# Editing a minibinder against precorrin-2 dehydrogenase

Target, precorrin-2 dehydrogenase from an Actinomycetota bacterium: MLYPLNLNIQDKSCAVIGGGNTAIRKAKSLLDSHAKVKLISPDISDEIRDLPGVQIEERQYQRGDLKDVYLAIAATDDEAVNKAISDEAREEKVLLNVVDEPALCDFHVPSVVKRGELLISISTGGKFPYLSKRLRKKLEKEFGTEYEKYLELLGQARCKVIEKYADLKIRKEKLQNILELPLIDLLNKGQTEKAEEEISLCI

Starting binder, 80 residues: SFEEEVEAALAEVRAKVAEIQKEYPDEETIMLRVFLLQEEYYARMVEAAGDLEDPRKRRPLRRMKFAYSDIDAEVFGPNN

The two are predicted to dock like this:
Amino acid sequence: MLYPLNLNIQDKSCAVIGGGNTAIRKAKSLLDSHAKVKLISPDISDEIRDLPGVQIEERQYQRGDLKDVYLAIAATDDEAVNKAISDEAREEKVLLNVVDEPALCDFHVPSVVKRGELLISISTGGKFPYLSKRLRKKLEKEFGTEYEKYLELLGQARCKVIEKYADLKIRKEKLQNILELPLIDLLNKGQTEKAEEEISLCI
Amino acid sequence: SFEEEVEAALAEVRAKVAEIQKEYPDEETIMLRVFLLQEEYYARMVEAAGDLEDPRKRRPLRRMKFAYSDIDAEVFGPNN
């Protein structure tokens, strides 16, 4: 059974081993989480070479490449290379994912719906990846891009309610009133200022 | 070679994915059809491989899985 958690990798040293499209997608995903990303592969395309914020090393993986690395993703089709990476990760206590090699993984990368700080992750434990994809698409439709601003507004409103009222019963009442506002409908119509106004009237 | 058989299968998969995208208007049906197609061809290649304890058979099959990930990203967008 996998233990679900959200990992803070901001400014952590992360390595991606591989130069194919999967490796590129993994490197971009790590960059989106503000990791310090190094990509190691003997085959580097011009597209990869131009990736901003990735340290690129155009060479084969070598023993020692995982020293001082916090997390690594191996996206190669070479079993011997993947095994060597796994051995070093164990020695150096590096969190390792090897794509399509669950026996070598310390963690799985789930399907994700992201809306700013709102994060929904979906995992089937590797049992049926198609179900994860299907659920992701359904959740993307249910929780559209307006949820980024929605969460931002709710967080700001909560902070203001806490600052203004010491009484816990009053805080509960104010938060309930805010949650009953049609904020998602307003945001879907592009009426962000109206949404903000409605919140202010409830505080 | 087995590697050549896998590459030929992948070429057929890509051609049939293109046909599926033209034939069906909705993403959910396309997703299901592409999934079933990929499973069918992968099963054929596993059967053709015979002994999966042979690393020379496993490596092309792994490349096939990487190619499937690329196809999914091309058709449905990357995982975001």
């Amino acid at each position: 059974m996998l233990y679900p958690l959200n990992l803070n990798i901001q400014d952590k040293s992360c390595a991606v081993i591989g130069g194919g499209n999967t490796a590129i997608r993994k490197a971009k995903s790590l960059l989106d989480s503000h990791a310090k990303v190094k990509l190691i592969s003997p085959d580097i395309s011009d597209e990869i070479r131009d990736l901003p914020g990735v340290q690129i090393e155009e060479r084969q993986y070598q023993r020692g490449d995982l020293k001082d690395v916090y997390l690594a993703i191996a996206a190669t089709d070479d079993e011997a290379v993947n095994k060597a990476i796994s051995d070093e990760a164990r020695e150096e206590k590096v969190l390792l994912n090897v794509v399509d090699e669950p026996a070598l993984c310390d963690f799985h990368v789930p399907s994700v719906v992201k809306r700013g700080e709102l994060l929904i992750s979906i995992s089937t434990g590797g049992k049926f990846p198609y179900l994860s994809k299907r659920l992701r698409k359904k959740l993307e439709k249910e929780f559209g891009t307006e949820y980024e601003k929605y969460l931002e507004l709710l967080g700001q409103a909560r902070c203001k309610v806490i600052e203004k009222y010491a009484d816990l019963k009053i805080r509960k009442e104010k938060l309930q009133n805010i949650l009953e506002l049609p904020l998602i409908d307003l945001l879907n119509k592009g009426q962000t200022e109206k949404a903000e106004e409605e919140i202010s009237l409830c505080i | 070679s087995f590697e050549e058989e896998v590459e030929a299968a992948l070429a057929e998969v890509r051609a049939k994915v293109a046909e599926i995208q033209k034939e069906y208007p909705d993403e959910e049906t396309i997703m299901l059809r592409v999934f079933l197609l990929q499973e069918e061809y992968y099963a054929r290649m596993v059967e053709a491989a015979g002994d999966l304890e042979d690393p020379r058979k496993r490596r092309p099959l792994r490349r096939m899985k990487f190619a499937y990930s690329d196809i999914d990203a091309e058709v449905f967008g990357p995982n975001n």

The site on the target included acidic residues (Asp77, Asp78, Glu79, Glu101), basic residues (Arg25, Lys133, Arg136, Lys137) and an aromatic pair (Phe128, Tyr130). The binder met it with helices 2 and 3 and its C-terminal loop.

All structures and binding changes were computed, not measured in the lab. Each design was built on and compared with the best one so far, called the template.

## 1. Arg63 and Asp70

The binder's arginine 63 was changed to methionine and aspartate 70 to leucine. They had formed salt bridges with target Asp77 and Arg25, respectively. In the predictions, the pair appeared to compromise binding. Met63 still lay against target Asp77 and Leu70 against Asn21, but both bridges and a hydrogen bond to Asn21 were gone. Nonpolar contact probably could not replace them.

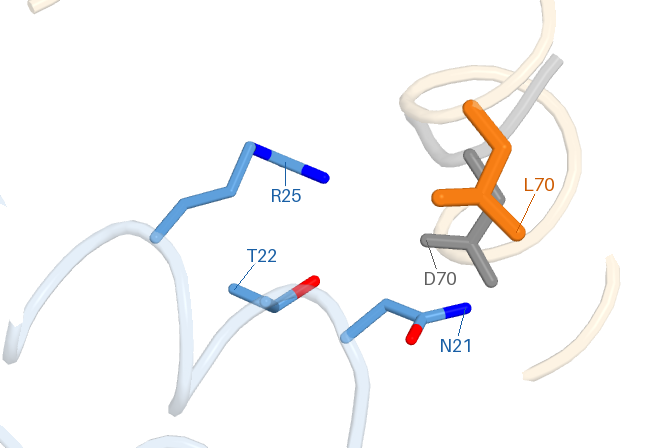
Aspartate 70 to leucine, with the old side chain gray, the new one orange, and target Asn21, Thr22 and Arg25 blue. These views use one predicted model apiece and draw its polar contacts as dashes; a bond that most other predictions lack is treated as absent in the text.

## 2. Glu27 and Asp70

Glutamate 27 to serine was combined with aspartate 70 to leucine. The two acids had paired with target Lys137 and Arg25. Predicted affinity weakened sharply. The binder could not be placed reliably, leaving its contacts unknown, but losing two separate charge anchors was a plausible cause.

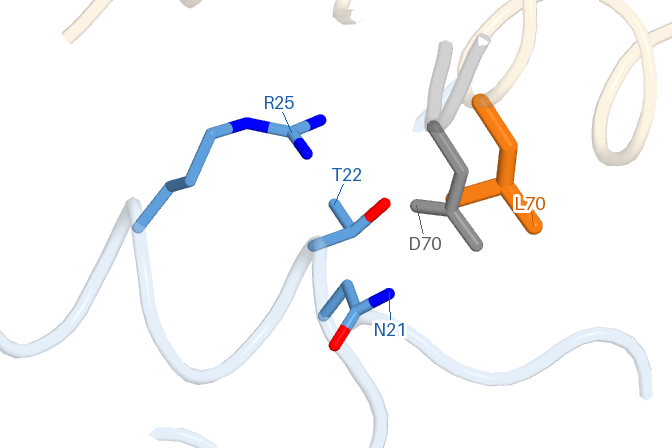
Aspartate 70 to leucine, beside target Asn21, Thr22 and Arg25.

## 3. Glu28 and Arg62

The edits were glutamate 28 to lysine and arginine 62 to tyrosine. Glu28 had grazed target Tyr130, while Arg62 had bridged to Glu101 and bonded to the Val99 backbone. Together, the edits lowered modelled affinity. Tyr62 kept the backbone bond without the salt bridge, and Lys28 lay against target Arg134. Either the lost bridge or repulsion between the positive charges could have been responsible.

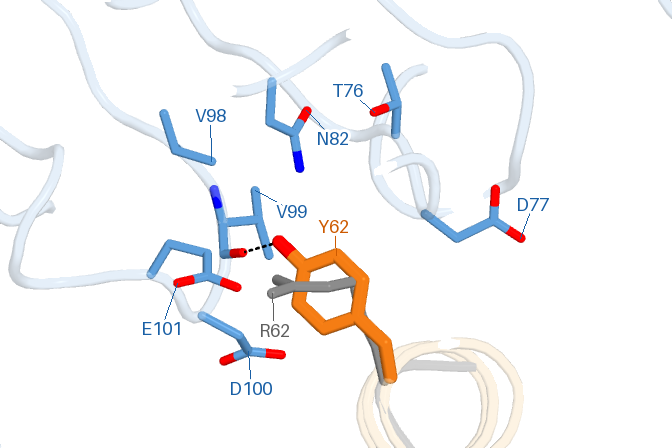
Arginine 62 to tyrosine, among target residues including Asp77, Val99 and Glu101.

## 4. Glu28 and Ser69

This design changed glutamate 28 to glutamine and serine 69 to alanine. Glu28 had sat at the edge of target Tyr130, and Ser69 had hydrogen-bonded to Arg25. Predicted binding ranked alongside that of the template, which was retained. Both new residues made only slight contact, suggesting that the serine's hydrogen bond was dispensable.

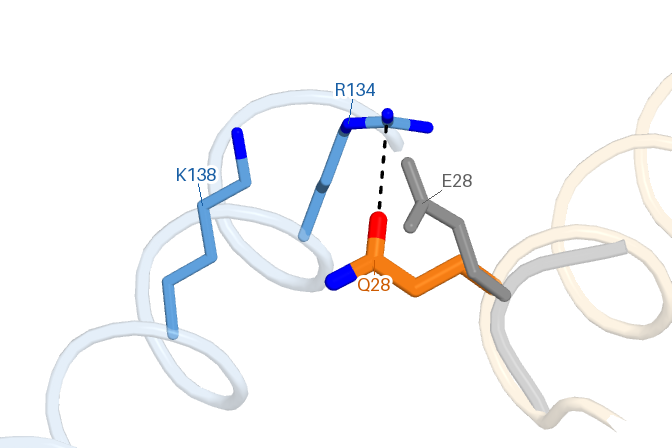
Glutamate 28 to glutamine, near target Arg134 and Lys138.

## 5. Arg58 and Asp72

Arginine 58 was changed to serine and aspartate 72 to glycine. Their salt-bridge partners had been target Glu79 and Lys133. Binding was expected to be weaker than the template's. Ser58 hydrogen-bonded to Glu79, and Gly72 had no consistent partner. The lost charge pairs may have mattered, as may glycine's tendency to loosen a helix.

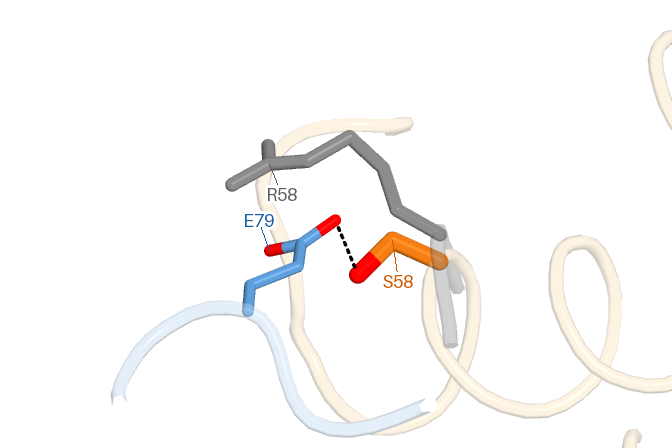
Arginine 58 to serine, opposite target Glu79.

## 6. Asp70 and Asn79

Aspartate 70 to glutamine came with asparagine 79 to methionine. Asp70 had engaged target Asn21 and Arg25, and Asn79, in the loop, had hydrogen-bonded to Arg136. Computed binding went down. Gln70 hydrogen-bonded to both partners but lacked the charge for a salt bridge, and Met79 only rested against target Lys133 and Arg136. These basic surfaces probably suited the original polar groups better.

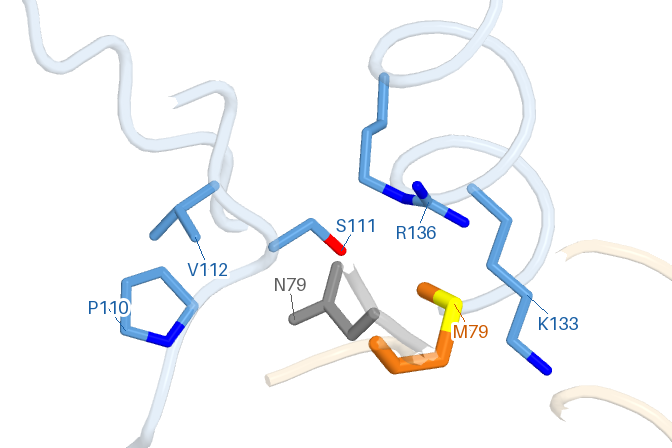
Asparagine 79 to methionine, with target residues including Ser111, Lys133 and Arg136.

## 7. Phe35 and Lys65

The edits were phenylalanine 35 to tryptophan and lysine 65 to arginine. Phe35, on helix 2, had packed against target Phe128 and Tyr130; Lys65, on helix 3, had just reached Asp100. The pair appeared to boost predicted binding, and this design became the template. Trp35 met the same aromatic pair, while Arg65 lay against Asp100 and formed a salt bridge. The broader ring, the new bridge or both may have helped.

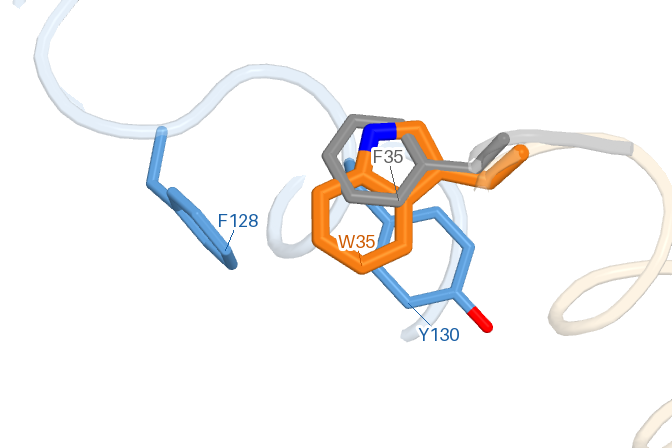
Phenylalanine 35 to tryptophan, beside target Phe128 and Tyr130.

## 8. Glu27 and Asp70

Glutamate 27 was changed to aspartate and aspartate 70 to tryptophan. The originals had bridged to target Lys137 and Arg25. Modelled affinity weakened greatly. Asp27 kept its charge but, being one carbon shorter, scarcely reached Lys137. Trp70 touched target Asn21 without any polar bond. As in design 2, losing both bridges was the likely cost.

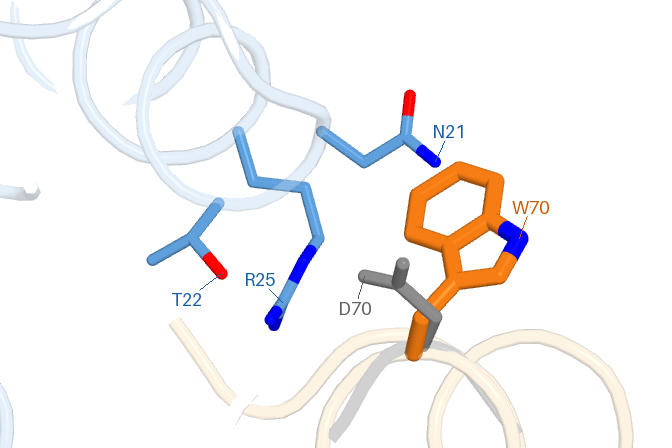
Aspartate 70 to tryptophan, near target Asn21, Thr22 and Arg25.

## 9. Ala73 and Asn79

Alanine 73 to leucine was paired with asparagine 79 to histidine. Ala73 had sat against target Arg25, and Asn79 had bonded to Arg136 and the backbone of Pro110 and Val112. The edits gave a severely compromised predicted affinity. Leu73 only brushed Arg25, and His79 made none of those bonds. The larger side chains may have fitted poorly and shifted the binder.

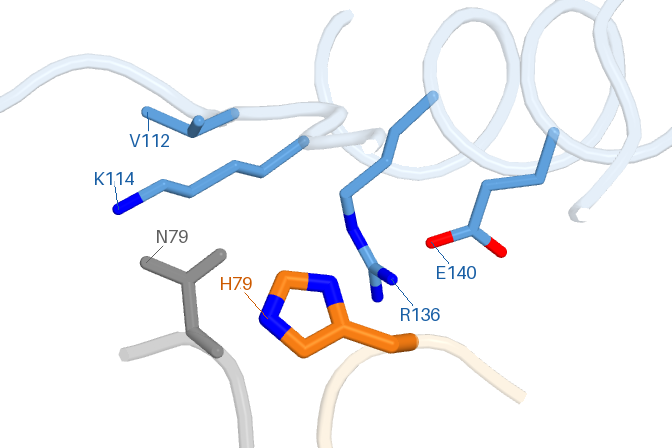
Asparagine 79 to histidine, with the old binder laid onto the new pose near target Val112, Lys114, Arg136 and Glu140.

## 10. Tyr68 and Ser69

This design changed tyrosine 68 to phenylalanine and serine 69 to alanine. Tyr68 had no consistent target partner; Ser69 had hydrogen-bonded to target Arg25. The design ranked above the template in predicted binding and replaced it.

Phe68 also lacked a partner and Ala69 hardly met Arg25, so direct contacts did not explain the gain. Elsewhere, binder Pro78 settled against target Arg25, and the backbone of binder Phe76 bonded to target Arg136. Helix 3 may have been steadied or reseated, although the same alanine had brought no net gain in design 4.

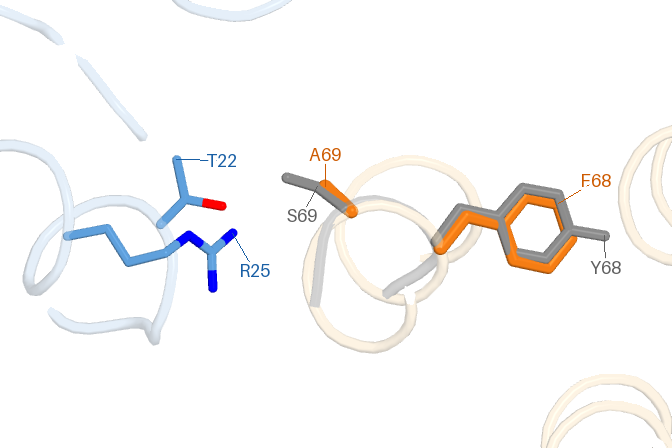
Tyrosine 68 to phenylalanine and serine 69 to alanine, with target Thr22 and Arg25.

## 11. Glu28 and Leu32

Glutamate 28 was changed to alanine and leucine 32 to glutamate. In this template, Glu28 had bridged to target Arg134 and Leu32 had grazed Tyr130. Binding was expected to be on par with the template's, and neither edit was kept. Both new residues only skimmed Tyr130, suggesting that these positions were peripheral.

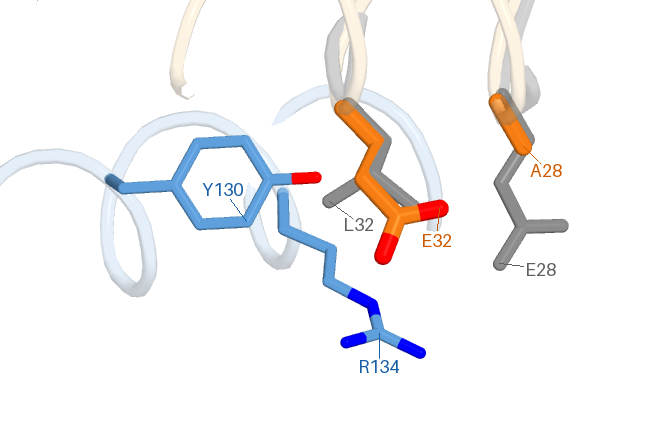
Glutamate 28 to alanine and leucine 32 to glutamate, near target Tyr130 and Arg134.

## 12. Glu27 and Gly77

The edits were glutamate 27 to arginine and glycine 77 to tyrosine. Glu27 had paired with target Lys137, and the Gly77 backbone had bonded to Arg136. Computed binding fell steeply. Arg27 made little contact with Lys137. Tyr77 lay against Arg136, but several backbone bonds in and beside the binder's loop disappeared. Charge reversal and a distorted loop were both plausible causes.

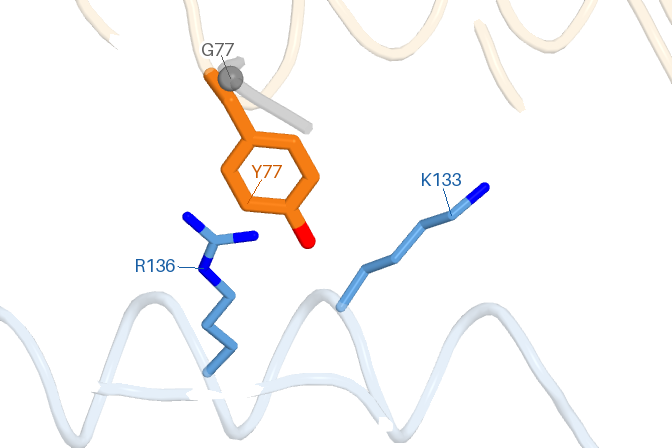
Glycine 77 to tyrosine, beside target Lys133 and Arg136.

## 13. Glu27 and Asp72

Glutamate 27 to methionine accompanied aspartate 72 to proline. The acids had bridged to target Lys137 and Lys133. In the model, the pair appeared to compromise binding severely, and no dependable arrangement of the complex emerged. Neither replacement could form a salt bridge, and proline probably disrupted helix 3.

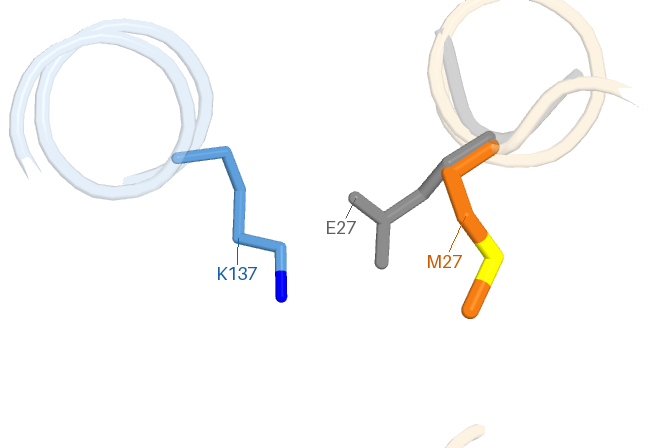
Glutamate 27 to methionine near target Lys137, with the variant laid onto the template's pose.

## 14. Glu27 and Leu32

Glutamate 27 was changed to glycine and leucine 32 to phenylalanine. Glu27 had paired with target Lys137, while Leu32 had only brushed Tyr130. Predicted affinity weakened. Phe32 did pack against Tyr130, but Gly27 made no lasting contact. Any benefit from the ring was apparently outweighed by the lost bridge or a looser helix 2.

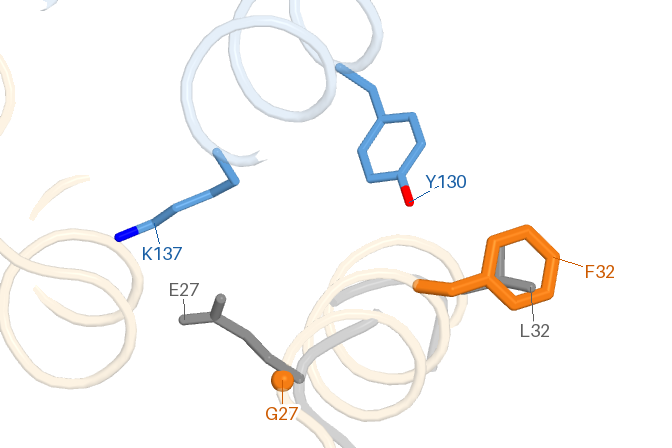
Glutamate 27 to glycine and leucine 32 to phenylalanine, with target Tyr130 and Lys137.

## 15. Arg65 and Phe66

This design changed arginine 65 to glutamine and phenylalanine 66 to alanine. Arg65 had bridged to target Asp100, and Phe66 had nestled against Ala75, Thr76 and Val99. The edits gave a much lower modelled affinity. Gln65 scarcely met Asp100, and Ala66 had no steady partner. Vacating the ring's packing site while removing the adjacent bridge probably undermined the middle of the interface.

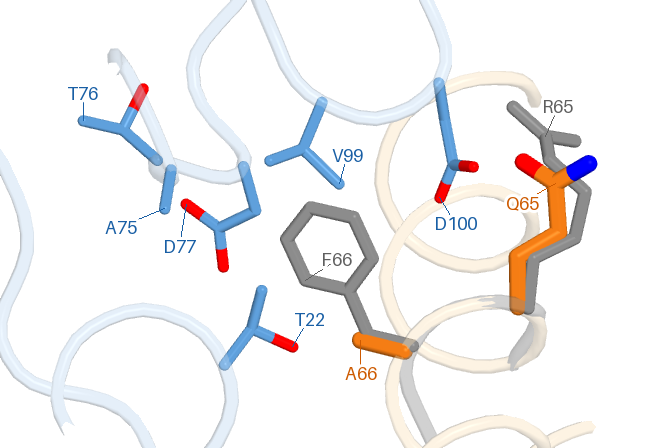
Arginine 65 to glutamine and phenylalanine 66 to alanine, among target residues including Ala75, Thr76, Val99 and Asp100.

## 16. Glu27 and Arg62

Glutamate 27 to valine was combined with arginine 62 to glutamate. Glu27 had paired with target Lys137; Arg62 had contacted Asp77, Glu101 and the backbone of Thr76 and Val99. Predicted binding ranked far below the template's, and the binder's placement was too uncertain to assign contacts. Valine could not bridge to lysine, and the target's acidic patch may have repelled Glu62.

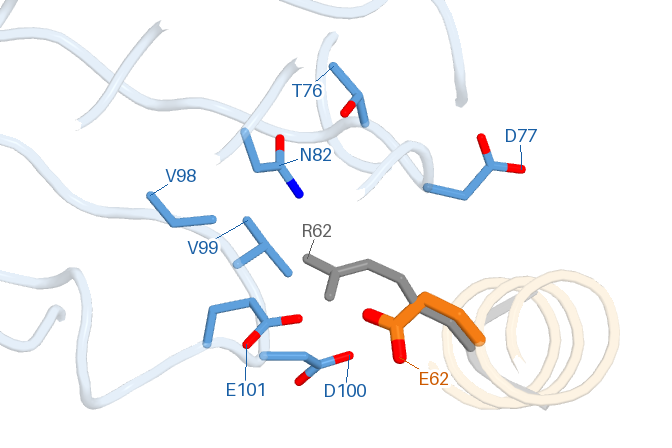
Arginine 62 to glutamate, with target residues including Asp77, Asp100 and Glu101.

## 17. Arg62 and Val75

The edits were arginine 62 to glutamine and valine 75 to leucine. Arg62 had bridged to target Glu101 and bonded to the target backbone, whereas Val75 had no regular contact. Binding was expected to be stronger than the template's, and both edits were carried forward.

Gln62 lay against target Asp77 and hydrogen-bonded to Asp100, while binder Arg58 and Phe66 gained packing with target Glu79 and Thr22. A smaller, neutral side chain may have let helix 3 sit better. Leu75 stayed off the interface, but an indirect contribution could not be excluded.

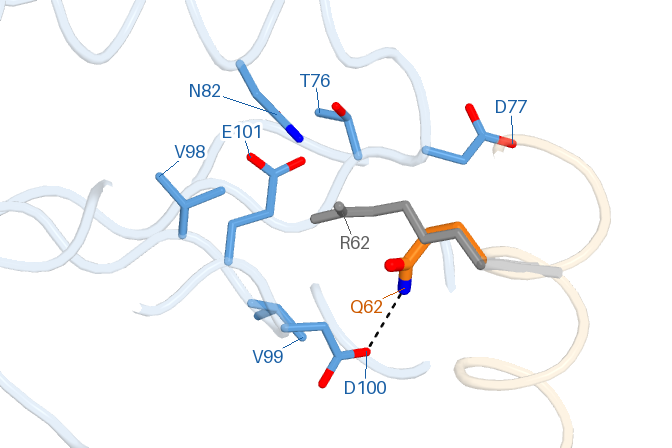
Arginine 62 to glutamine, with target residues including Asp77, Asp100 and Glu101.

## 18. Gln62 and Asn79

Glutamine 62 was returned to arginine, and asparagine 79 was changed to serine. Gln62 had hydrogen-bonded to target Asp100, and Asn79 to Ser111, Ser132 and Arg136. Computed binding went down. Arg62 regained its bridge to target Glu101, while Ser79 touched Ser111 and made only a backbone bond to Val112. The reversion, the loop's thinner bonding network or both could have been responsible.

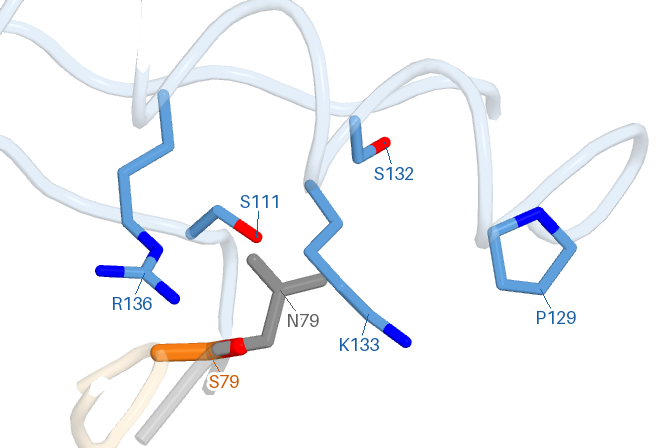
Asparagine 79 to serine, among target residues including Ser111, Ser132 and Arg136.

## The final design and the target's preferences

Design 17 was the best overall: SFEEEVEAALAEVRAKVAEIQKEYPDEETIMLRVWLLQEEYYARMVEAAGDLEDPRKRRPLQRMRFAFADIDAELFGPNN

It carried Trp35 and Arg65 from design 7, Phe68 and Ala69 from design 10, and its own Gln62 and Leu75. Its predicted binding was far better than the starting binder's, and its interface was modelled with confidence.

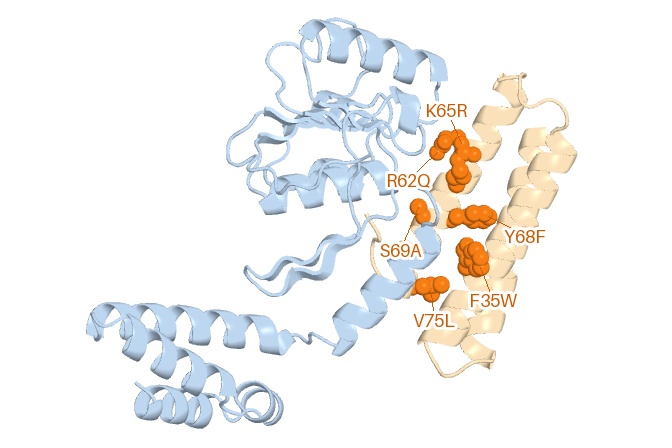
The final complex, with the target pale blue, the binder pale orange and the side chains that differ from the start as orange spheres.

Because edits came in pairs, preferences at single positions remained inferences. The predictions favored a binder that matched the target's charges. Binder Glu27, Asp70 and Asp72 faced target Lys137, Arg25 and Lys133, and binder arginines 58, 59, 63 and 65 faced target Asp77, Asp78, Glu79 and Asp100. Among those arginines, position 62 did best as a neutral, polar glutamine.

The predictions also favored aromatic packing at two places: binder Trp35 against target Phe128 and Tyr130, and binder Phe66 against target Ala75, Thr76 and Val99. The best binder kept Met31 against the target helix bearing Tyr130, small residues at 69, 73 and 77, and Asn79 to hydrogen-bond the loop to the target. Positions 28 and 32 seemed more tolerant. The results argued against removing the three acidic anchors, shortening Glu27, placing an acid at 62, stripping the ring from 66, replacing Asn79, adding bulk at 73 or 77, or putting glycine or proline into the contact helices.